Researcher: How does an antibody grip a surface where acidic helices run beside exposed hydrophobic side chains and a few basic ones? That is the problem at this site on the Bacteroides ribosomal subunit interface protein.

The target sequence: MMEVGIHSINFEAREHLVNFVQEGVDKLERFYENIQKAEVFLKLKADPALNKEVGIRIHVPGTELYASKTCETFEEATDEVLEALIRQLKKYKARQVS

The starting Fv: VH: QVQLQQSGAELVRPGTSVKISCKASGYTFSKSLAGWVKQRPGHGLEWIGDIWLRFGYINYNEKFKGKATLTADTSSSTAYMQLSSLTSEDSAVYFCATRTKSGSYWGQGTTLTVSS VL: DIQMTQSSSSFSVSLGDRTTITCKASEDIYYSLAWFQQKPGNAPRLLISGASKLQTGVPSRFSGSGSGKDYTLSITSLQTEDVATYYCQQYDGGPKTFGGGTKLEIK

A model of the two together, with the target as the first chain:
Amino acid sequence: MMEVGIHSINFEAREHLVNFVQEGVDKLERFYENIQKAEVFLKLKADPALNKEVGIRIHVPGTELYASKTCETFEEATDEVLEALIRQLKKYKARQVS
Amino acid sequence: QVQLQQSGAELVRPGTSVKISCKASGYTFSKSLAGWVKQRPGHGLEWIGDIWLRFGYINYNEKFKGKATLTADTSSSTAYMQLSSLTSEDSAVYFCATRTKSGSYWGQGTTLTVSS
Amino acid sequence: DIQMTQSSSSFSVSLGDRTTITCKASEDIYYSLAWFQQKPGNAPRLLISGASKLQTGVPSRFSGSGSGKDYTLSITSLQTEDVATYYCQQYDGGPKTFGGGTKLEIK
């Protein structure tokens, strides 16, 4: 049900990275089954020491949720962004009930 | 304060299996990764795979698929690597490792000897 | 797989000298390059990540540089405790891969 788009900026994302990101994003549905779409942005920044940015926008009924992180690896950044989005999803769900 | 304590040396026969453990302390294991590295004399270091514990993703070096199986038990903060169908080529030192915001941490290594 | 080549397997350097160890990747790795130090009987120790980020507790005489496919570890004012084998590792794509190692000796 959830559509996932993965976009790389300033580099070509390798298959293992795309698979890692896809698997992580797919697990967001365990926290909220009505995510409509996820857009992932993988970006190389100019700073050689910290240059792997991941941004993820998810579309839920009535709004969008977004988080981003820059780390030494895209995998680490993805993991941290997913944690941030899970926290936002929990808040979003709580507001839906109240 | 971060520690990775691996299980002791193993001496096993060809064709058997072995399970090496890596017990973590001093960080949040369930939100981390555990990586595994093989080192044979004259062959340097080979990455085997990582297990990412937050969402359960396992990334294997293709060379080790079917040879190594990575698992973890978050309740005991322990990562495991099982090696199957052992041959003399599997004789090596095996390391577990992780990265936290404070740095890179490695276990002490587990020596595996496969001998007939 | 991305192959990592360290051009020298070993060499000898005088105490106090500057030395460099090079590492070449078969493909661009976008600064996803680490340097490890390993002494006999010990686990590898991470010295540098992200091609140039010095790890906490690592002496400032170590530095890393490079881009694209070509990366360098520099050690200035070599000390006796720097006798070790040095490995580069790429972590950009496919399986993470290590260079073959460069053993540094003092003469």
């Amino acid at each position: 049900m959830m559509e996932v788009g993965i976009h790389s900026i300033n580099f070509e994302a390798r298959e293992h990275l795309v698979n890692f990101v896809q698997e992580g994003v797919d697990k967001l549905e365990r926290f909220y089954e009505n995510i409509q779409k996820a857009e992932v942005f993988l970006k190389l920044k100019a700073d050689p020491a910290l240059n792997k940015e991941v941004g993820i926008r998810i579309h839920v009924p009535g709004t969008e949720l977004y988080a981003s992180k820059t780390c030494e690896t895209f995998e680490e950044a993805t993991d941290e962004v997913l944690e941030a989005l899970i926290r936002q999803l929990k808040k979003y769900k709580a507001r839906q009930v109240s | 304060q971060v520690q990775l304590q691996q299980s002791g040396a193993e001496l096993v026969r060809p064709g058997t299996s072995v399970k090496i453990s890596c017990k973590a302390s001093g960080y949040t294991f369930s939100k981390s990764l555990a990586g595994w590295v093989k080192q044979r004399p004259g062959h340097g270091l080979e990455w085997i795979g990582d297990i990412w514990l937050r969402f359960g993703y396992i990334n294997y070096n293709e060379k080790f698929k079917g040879k190594a199986t990575l698992t973890a038990d978050t309740s005991s903060s322990t990562a495991y690597m099982q090696l199957s169908s052992l041959t003399s080529e599997d004789s090596a030192v095996y390391f577990c490792a992780t990265r936290t915001k404070s740095g890179s941490y490695w276990g002490q290594g587990t020596t595996l000897t496969v001998s007939s | 797989d991305i192959q990592m080549t360290q051009s020298s397997s070993s060499f000898s350097v005088s105490l106090g000298d500057r030395t460099t160890i090079t590492c070449k990747a078969s493909e661009d790795i976008y600064y996803s390059l680490a340097w490890f130090q390993q002494k006999p009987g010990n686990a590898p120790r991470l010295l540098i990540s992200g091609a140039s980020k010095l790890q906490t507790g690592v002496p400032s005489r170590f530095s890393g540089s490079g881009s694209g496919k070509d990366y360098t570890l520099s050690i200035t004012s070599l000390q006796t405790e720097d006798v070790a084998t040095y490995y580069c590792q790429q972590y950009d794509g496919g399986p993470k891969t290590f260079g073959g190692g460069t053993k540094l000796e003092i003469k």

Modeller: Every structure and change in binding here comes from computation, with nothing measured. Numbering runs sequentially along each chain. Antibody residues are marked heavy or light; the others belong to the target.

Researcher: The first mutant is heavy N59T with light Y31M. Heavy Asn59 grazes His16, and light Tyr31 rests on Pro48. Beneficial, detrimental or neutral?

Modeller: Neutral, by prediction, so the parent stays. Heavy Thr59 finds no steady partner, while light Met31 still covers Pro48, which may not need an aromatic neighbour.

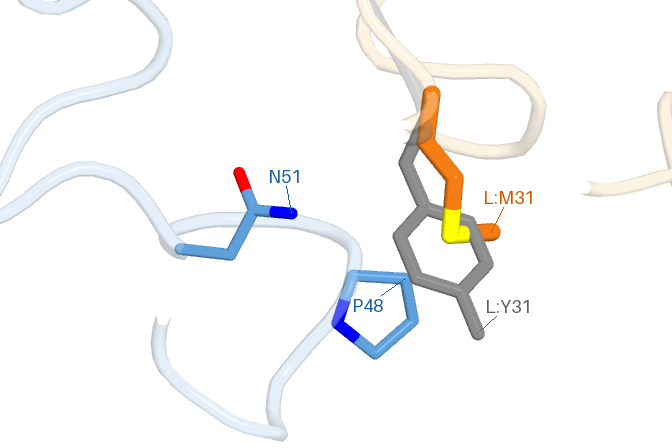
Light Y31M near Pro48 and Asn51, with the old side chain gray, the new one orange and target residues blue. The close-ups each come from a single predicted structure, whose polar contacts are dashed; the text goes by what most predictions agree on, which may be fewer bonds.

Researcher: Take heavy F55D with light Y31S, again replacing the ring on Pro48. Heavy Phe55, in CDR-H2, contacts Phe20, Gly24, Lys27 and Leu82. Would this outcompete the parent?

Modeller: No, it is predicted to lose badly, and no reliable binding mode emerges. A carboxylate probably suits that largely hydrophobic patch poorly, though the light edit may contribute.

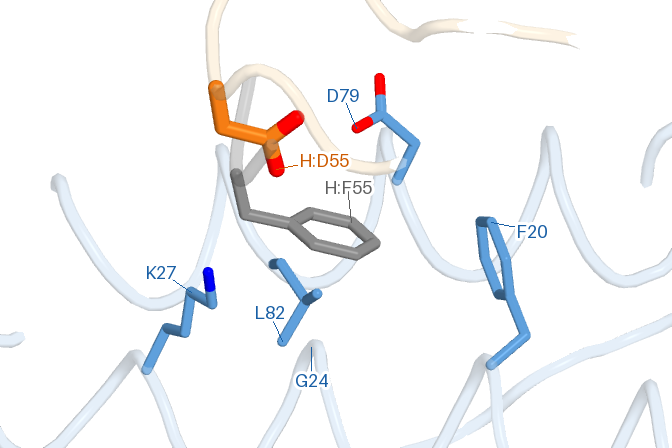
Heavy F55D laid onto the parent's pose, with Phe20, Gly24, Lys27, Asp79 and Leu82.

Researcher: Heavy Trp52 lies against Phe20, Glu75, Glu76 and Asp79. Does heavy W52S reduce binding?

Modeller: Yes, predicted binding falls sharply, leaving no trustworthy pose. Serine presumably cannot fill the space the indole occupies between two helices.

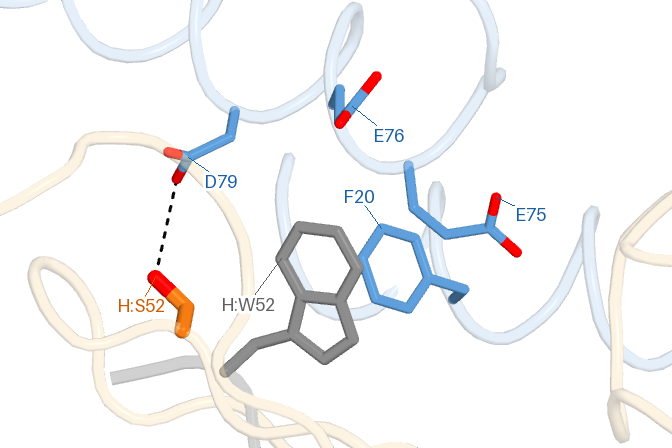
Heavy W52S with Phe20, Glu75, Glu76 and Asp79.

Researcher: Light Glu27 forms a salt bridge with Arg14, and light Ser49, in the framework, hydrogen-bonds to Glu72. How would you label light E27M/S49R?

Modeller: Neutral in the model, so neither edit is kept. Light Met27 leans on Arg14 without the charge pairing, while light Arg49 bridges to Glu72. The exchanges may cancel.

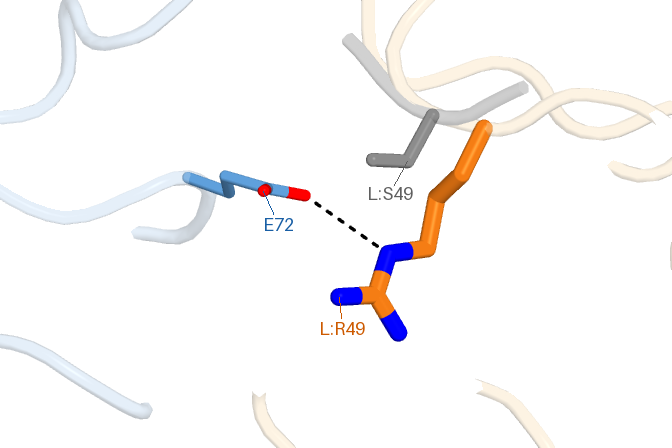
Light S49R with Glu72.

Researcher: Heavy Lys101 brushes Glu80, and light Lys53 pairs with Glu72. Would heavy K101R with light K53V beat the parent?

Modeller: No, it is expected to lose. Heavy Arg101 makes no lasting contact, and light Val53 touches Ala49 but abandons Glu72. Light Tyr30 also loses a backbone hydrogen bond to Lys52. The missing polar contacts are a plausible cost.

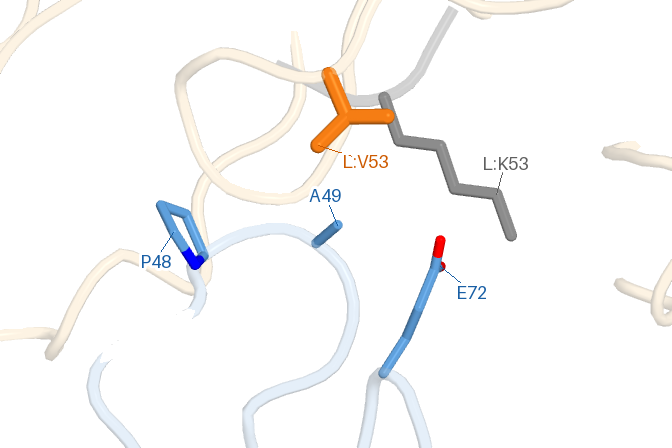
Light K53V with Pro48, Ala49 and Glu72.

Researcher: Does light K53N, replacing that same partner of Glu72, weaken binding?

Modeller: No, predicted binding holds, and the parent remains. Light Asn53 hydrogen-bonds to Glu72 and the Ala49 backbone, suggesting that a neutral polar group can substitute for the charge.

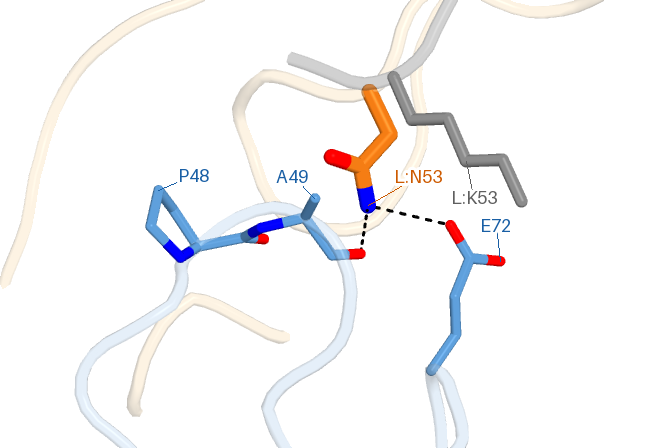
Light K53N with Pro48, Ala49 and Glu72.

Researcher: Heavy W52H revisits the tryptophan spanning Phe20 and three acidic residues. Which label fits?

Modeller: Detrimental, as computed, though less so than serine. Heavy His52 retains only Phe20, and nearby heavy Arg54 loses its salt bridge to Asp79. A smaller ring seems to do only part of the job.

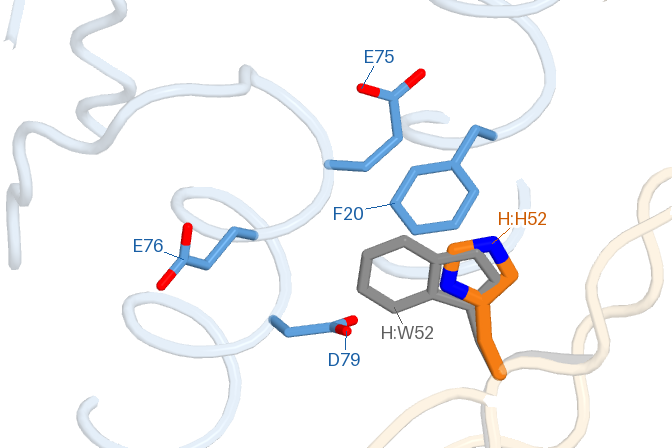
Heavy W52H with Phe20, Glu75, Glu76 and Asp79.

Researcher: Consider heavy T100R with light Y30N. Heavy Thr100 has no stable contact; light Tyr30 meets Phe11 and Leu44 and makes the backbone bond to Lys52. Would this outcompete the parent?

Modeller: Yes, plausibly it would, and it becomes the parent. Light Asn30 keeps Leu44 and Lys52 but gives up Phe11, while heavy Arg100 has no steady partner. These contacts don't explain the predicted gain, and neither edit can take sole credit.

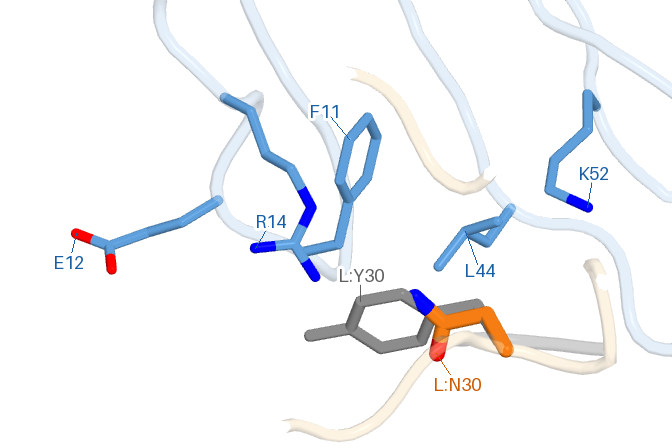
Light Y30N with Phe11, Glu12, Arg14, Leu44 and Lys52.

Researcher: Heavy Phe55 now touches Lys27, Leu82 and Ile86, and light Asp92 holds Arg14 by a salt bridge and a backbone hydrogen bond. Does heavy F55Y with light D92E reduce binding?

Modeller: Yes, the prediction is weaker binding. Heavy Tyr55 reaches more of the helical patch, but light Glu92 leaves Arg14 for Lys52. Losing Arg14 may matter, as may accommodating the tyrosine hydroxyl.

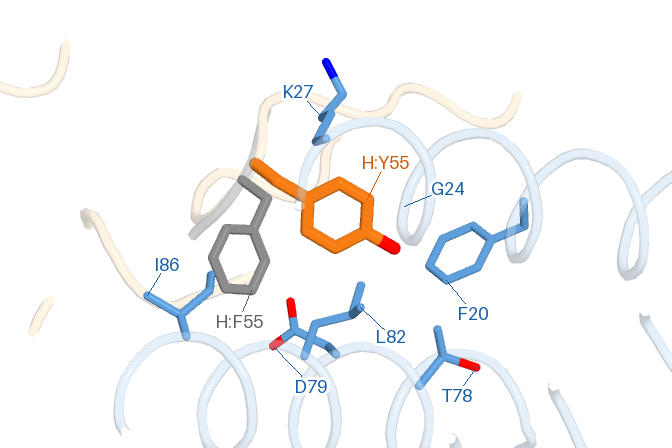
Heavy F55Y with Phe20, Gly24, Lys27, Thr78, Asp79, Leu82 and Ile86.

Researcher: Heavy Arg54 bridges to Asp79 and Glu83, while light Asn30 contacts Leu44 and Lys52. What label goes on heavy R54Y with light N30T?

Modeller: Detrimental, by prediction. Heavy Tyr54 lies against Glu83 and Ile86 without either salt bridge, and light Thr30 loses Leu44. That acidic pair probably prefers a cation, although both edits could hurt.

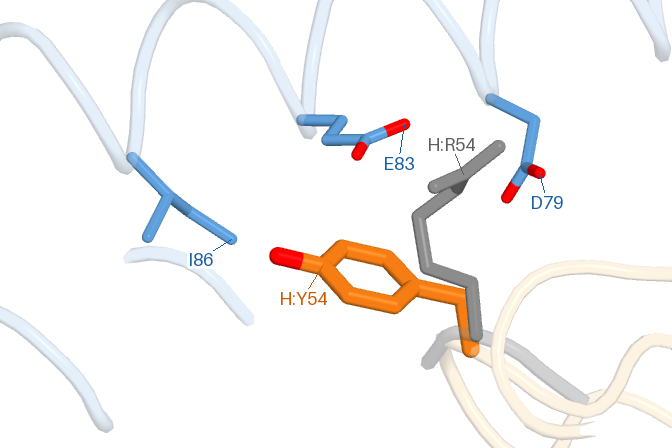
Heavy R54Y with Asp79, Glu83 and Ile86.

Researcher: Light Gly50, in CDR-L2, only skims Pro48 and Glu72. Would light G50R outcompete the parent?

Modeller: No, it would plausibly lose. Light Arg50 contacts Glu72 and hydrogen-bonds to Asn51 and the Ala49 backbone, but sits close to Lys52. Repulsion may outweigh the added bonds.

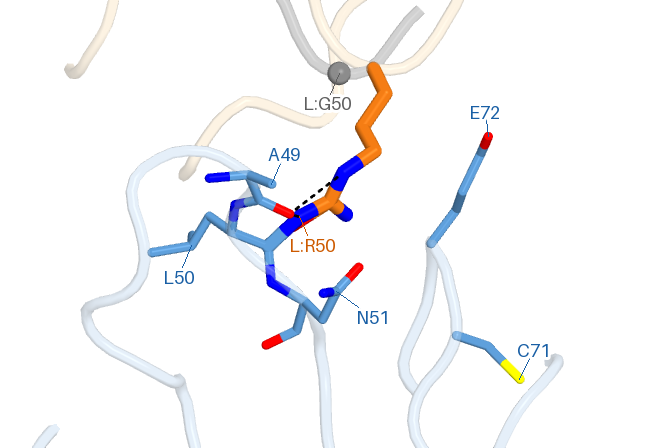
Light G50R with Ala49, Leu50, Asn51, Cys71 and Glu72.

Researcher: Heavy Asn59 lightly touches His16 and Phe20, and light Ser49 still bonds to Glu72. Does heavy N59L with light S49D lower binding?

Modeller: Yes, computed binding drops. Heavy Leu59 settles against His16, but light Asp49 puts a negative charge beside Glu72. That repulsion is the likelier culprit, since arginine appeared tolerated there.

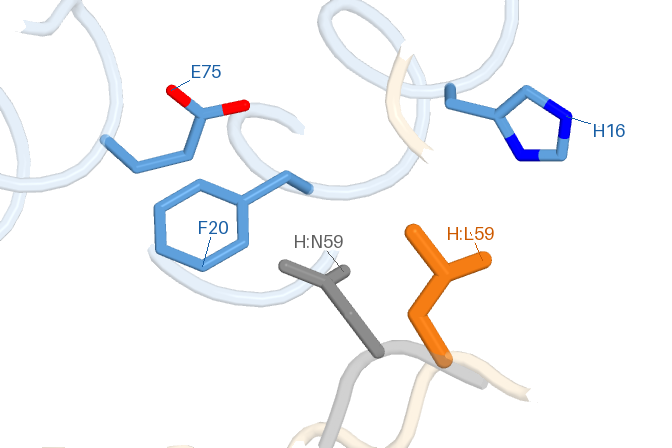
Heavy N59L with His16, Phe20 and Glu75.

Researcher: Light Tyr91, in CDR-L3, sits against Thr73. Is light Y91L beneficial, detrimental or neutral?

Modeller: Beneficial in the prediction, making this the parent. Light Leu91 keeps Thr73. Salt bridges appear from heavy Arg99 to Glu76 and light Lys96 to Glu75, plus a backbone hydrogen bond from light Gly50 to Glu72. Trimming the ring while preserving the contact may let neighbouring loops seat better.

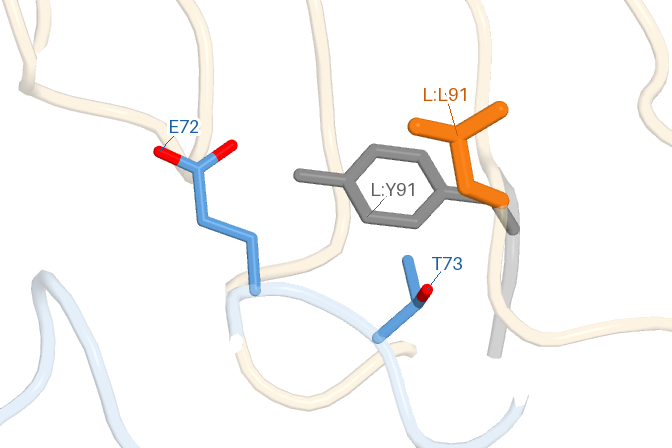
Light Y91L with Glu72 and Thr73.

Researcher: In CDR-L1, light Tyr31 covers Pro48 and light Ser32 hydrogen-bonds to Lys52. Would light Y31N/S32T beat the parent?

Modeller: Yes, it is expected to, and both edits carry forward. Light Asn31 hydrogen-bonds to the Pro48 backbone, light Thr32 keeps Lys52, and light Asn30 adds a backbone bond to Asn51. This polar network may outweigh the loss of heavy Arg99's bridge to Glu72.

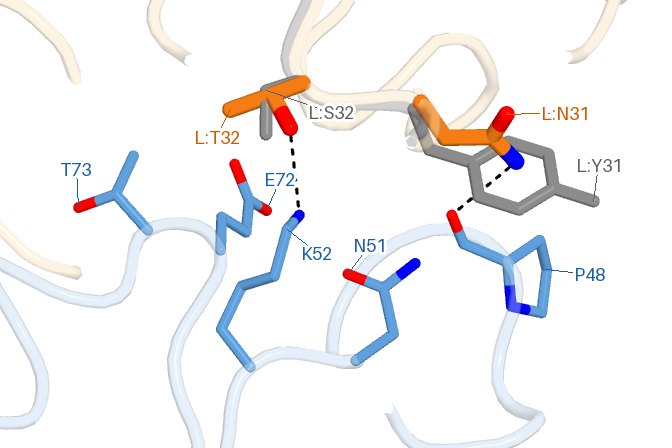
Light Y31N/S32T with Pro48, Asn51, Lys52, Glu72 and Thr73.

Researcher: Light Leu91 rests on Thr73. Does light L91G reduce binding?

Modeller: Yes, in the model it does. Light Gly91 hardly reaches Thr73, and heavy Arg99 switches from Glu76 to Glu72. The position seems to need some bulk, with leucine fitting better than either tyrosine or glycine.

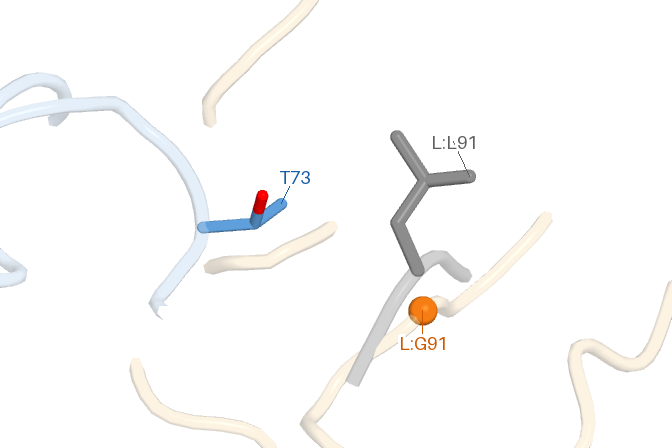
Light L91G with Thr73.

Researcher: Light Thr32 bonds to Lys52, and light Ser52 just grazes Pro48. How do you label light T32V/S52L?

Modeller: Detrimental, as predicted. Light Leu52 meets Pro48 and Ala49, while light Val32 touches Thr73 and drops the Lys52 bond. Links from light Asn30 to Asn51, light Lys53 to Glu72 and light Leu91 to Thr73 also vanish. Valine resembles threonine in shape, so the missing hydroxyl is a suspect, though the edits aren't separated.

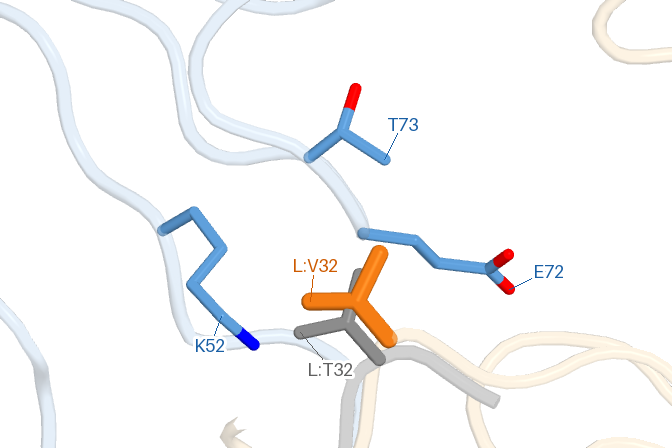
Light T32V with Lys52, Glu72 and Thr73.

Researcher: Which design comes out best overall?

Modeller: The one carrying heavy T100R and light Y30N/Y31N/S32T/Y91L. Its modelled interface is confident, and it is predicted to bind far better than the start.

Its sequence: VH: QVQLQQSGAELVRPGTSVKISCKASGYTFSKSLAGWVKQRPGHGLEWIGDIWLRFGYINYNEKFKGKATLTADTSSSTAYMQLSSLTSEDSAVYFCATRRKSGSYWGQGTTLTVSS VL: DIQMTQSSSSFSVSLGDRTTITCKASEDINNTLAWFQQKPGNAPRLLISGASKLQTGVPSRFSGSGSGKDYTLSITSLQTEDVATYYCQQLDGGPKTFGGGTKLEIK

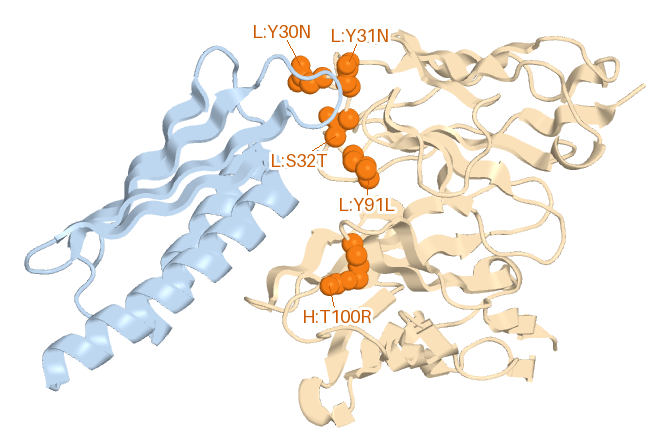
The final complex, with the target pale blue, the antibody pale orange and side chains that differ from the start as orange spheres.

Researcher: What does this target want from a binder?

Modeller: The predictions favor a large aromatic at heavy 52 and a mid-sized hydrophobe at light 91, against Thr73. Both rest on single edits. Paired edits suggest keeping heavy Phe55 on the hydrophobic patch, heavy Arg54 at Asp79 and Glu83, and light Asp92 at Arg14. They also favor small polar side chains at light 30 to 32, bonding to Pro48, Asn51 and Lys52, and a hydrogen-bond donor at light 53 for Glu72.

They argue against shrinking heavy Trp52, emptying light 91, trading those polar bonds for hydrophobic contact, or placing like charges beside Glu72 or Lys52.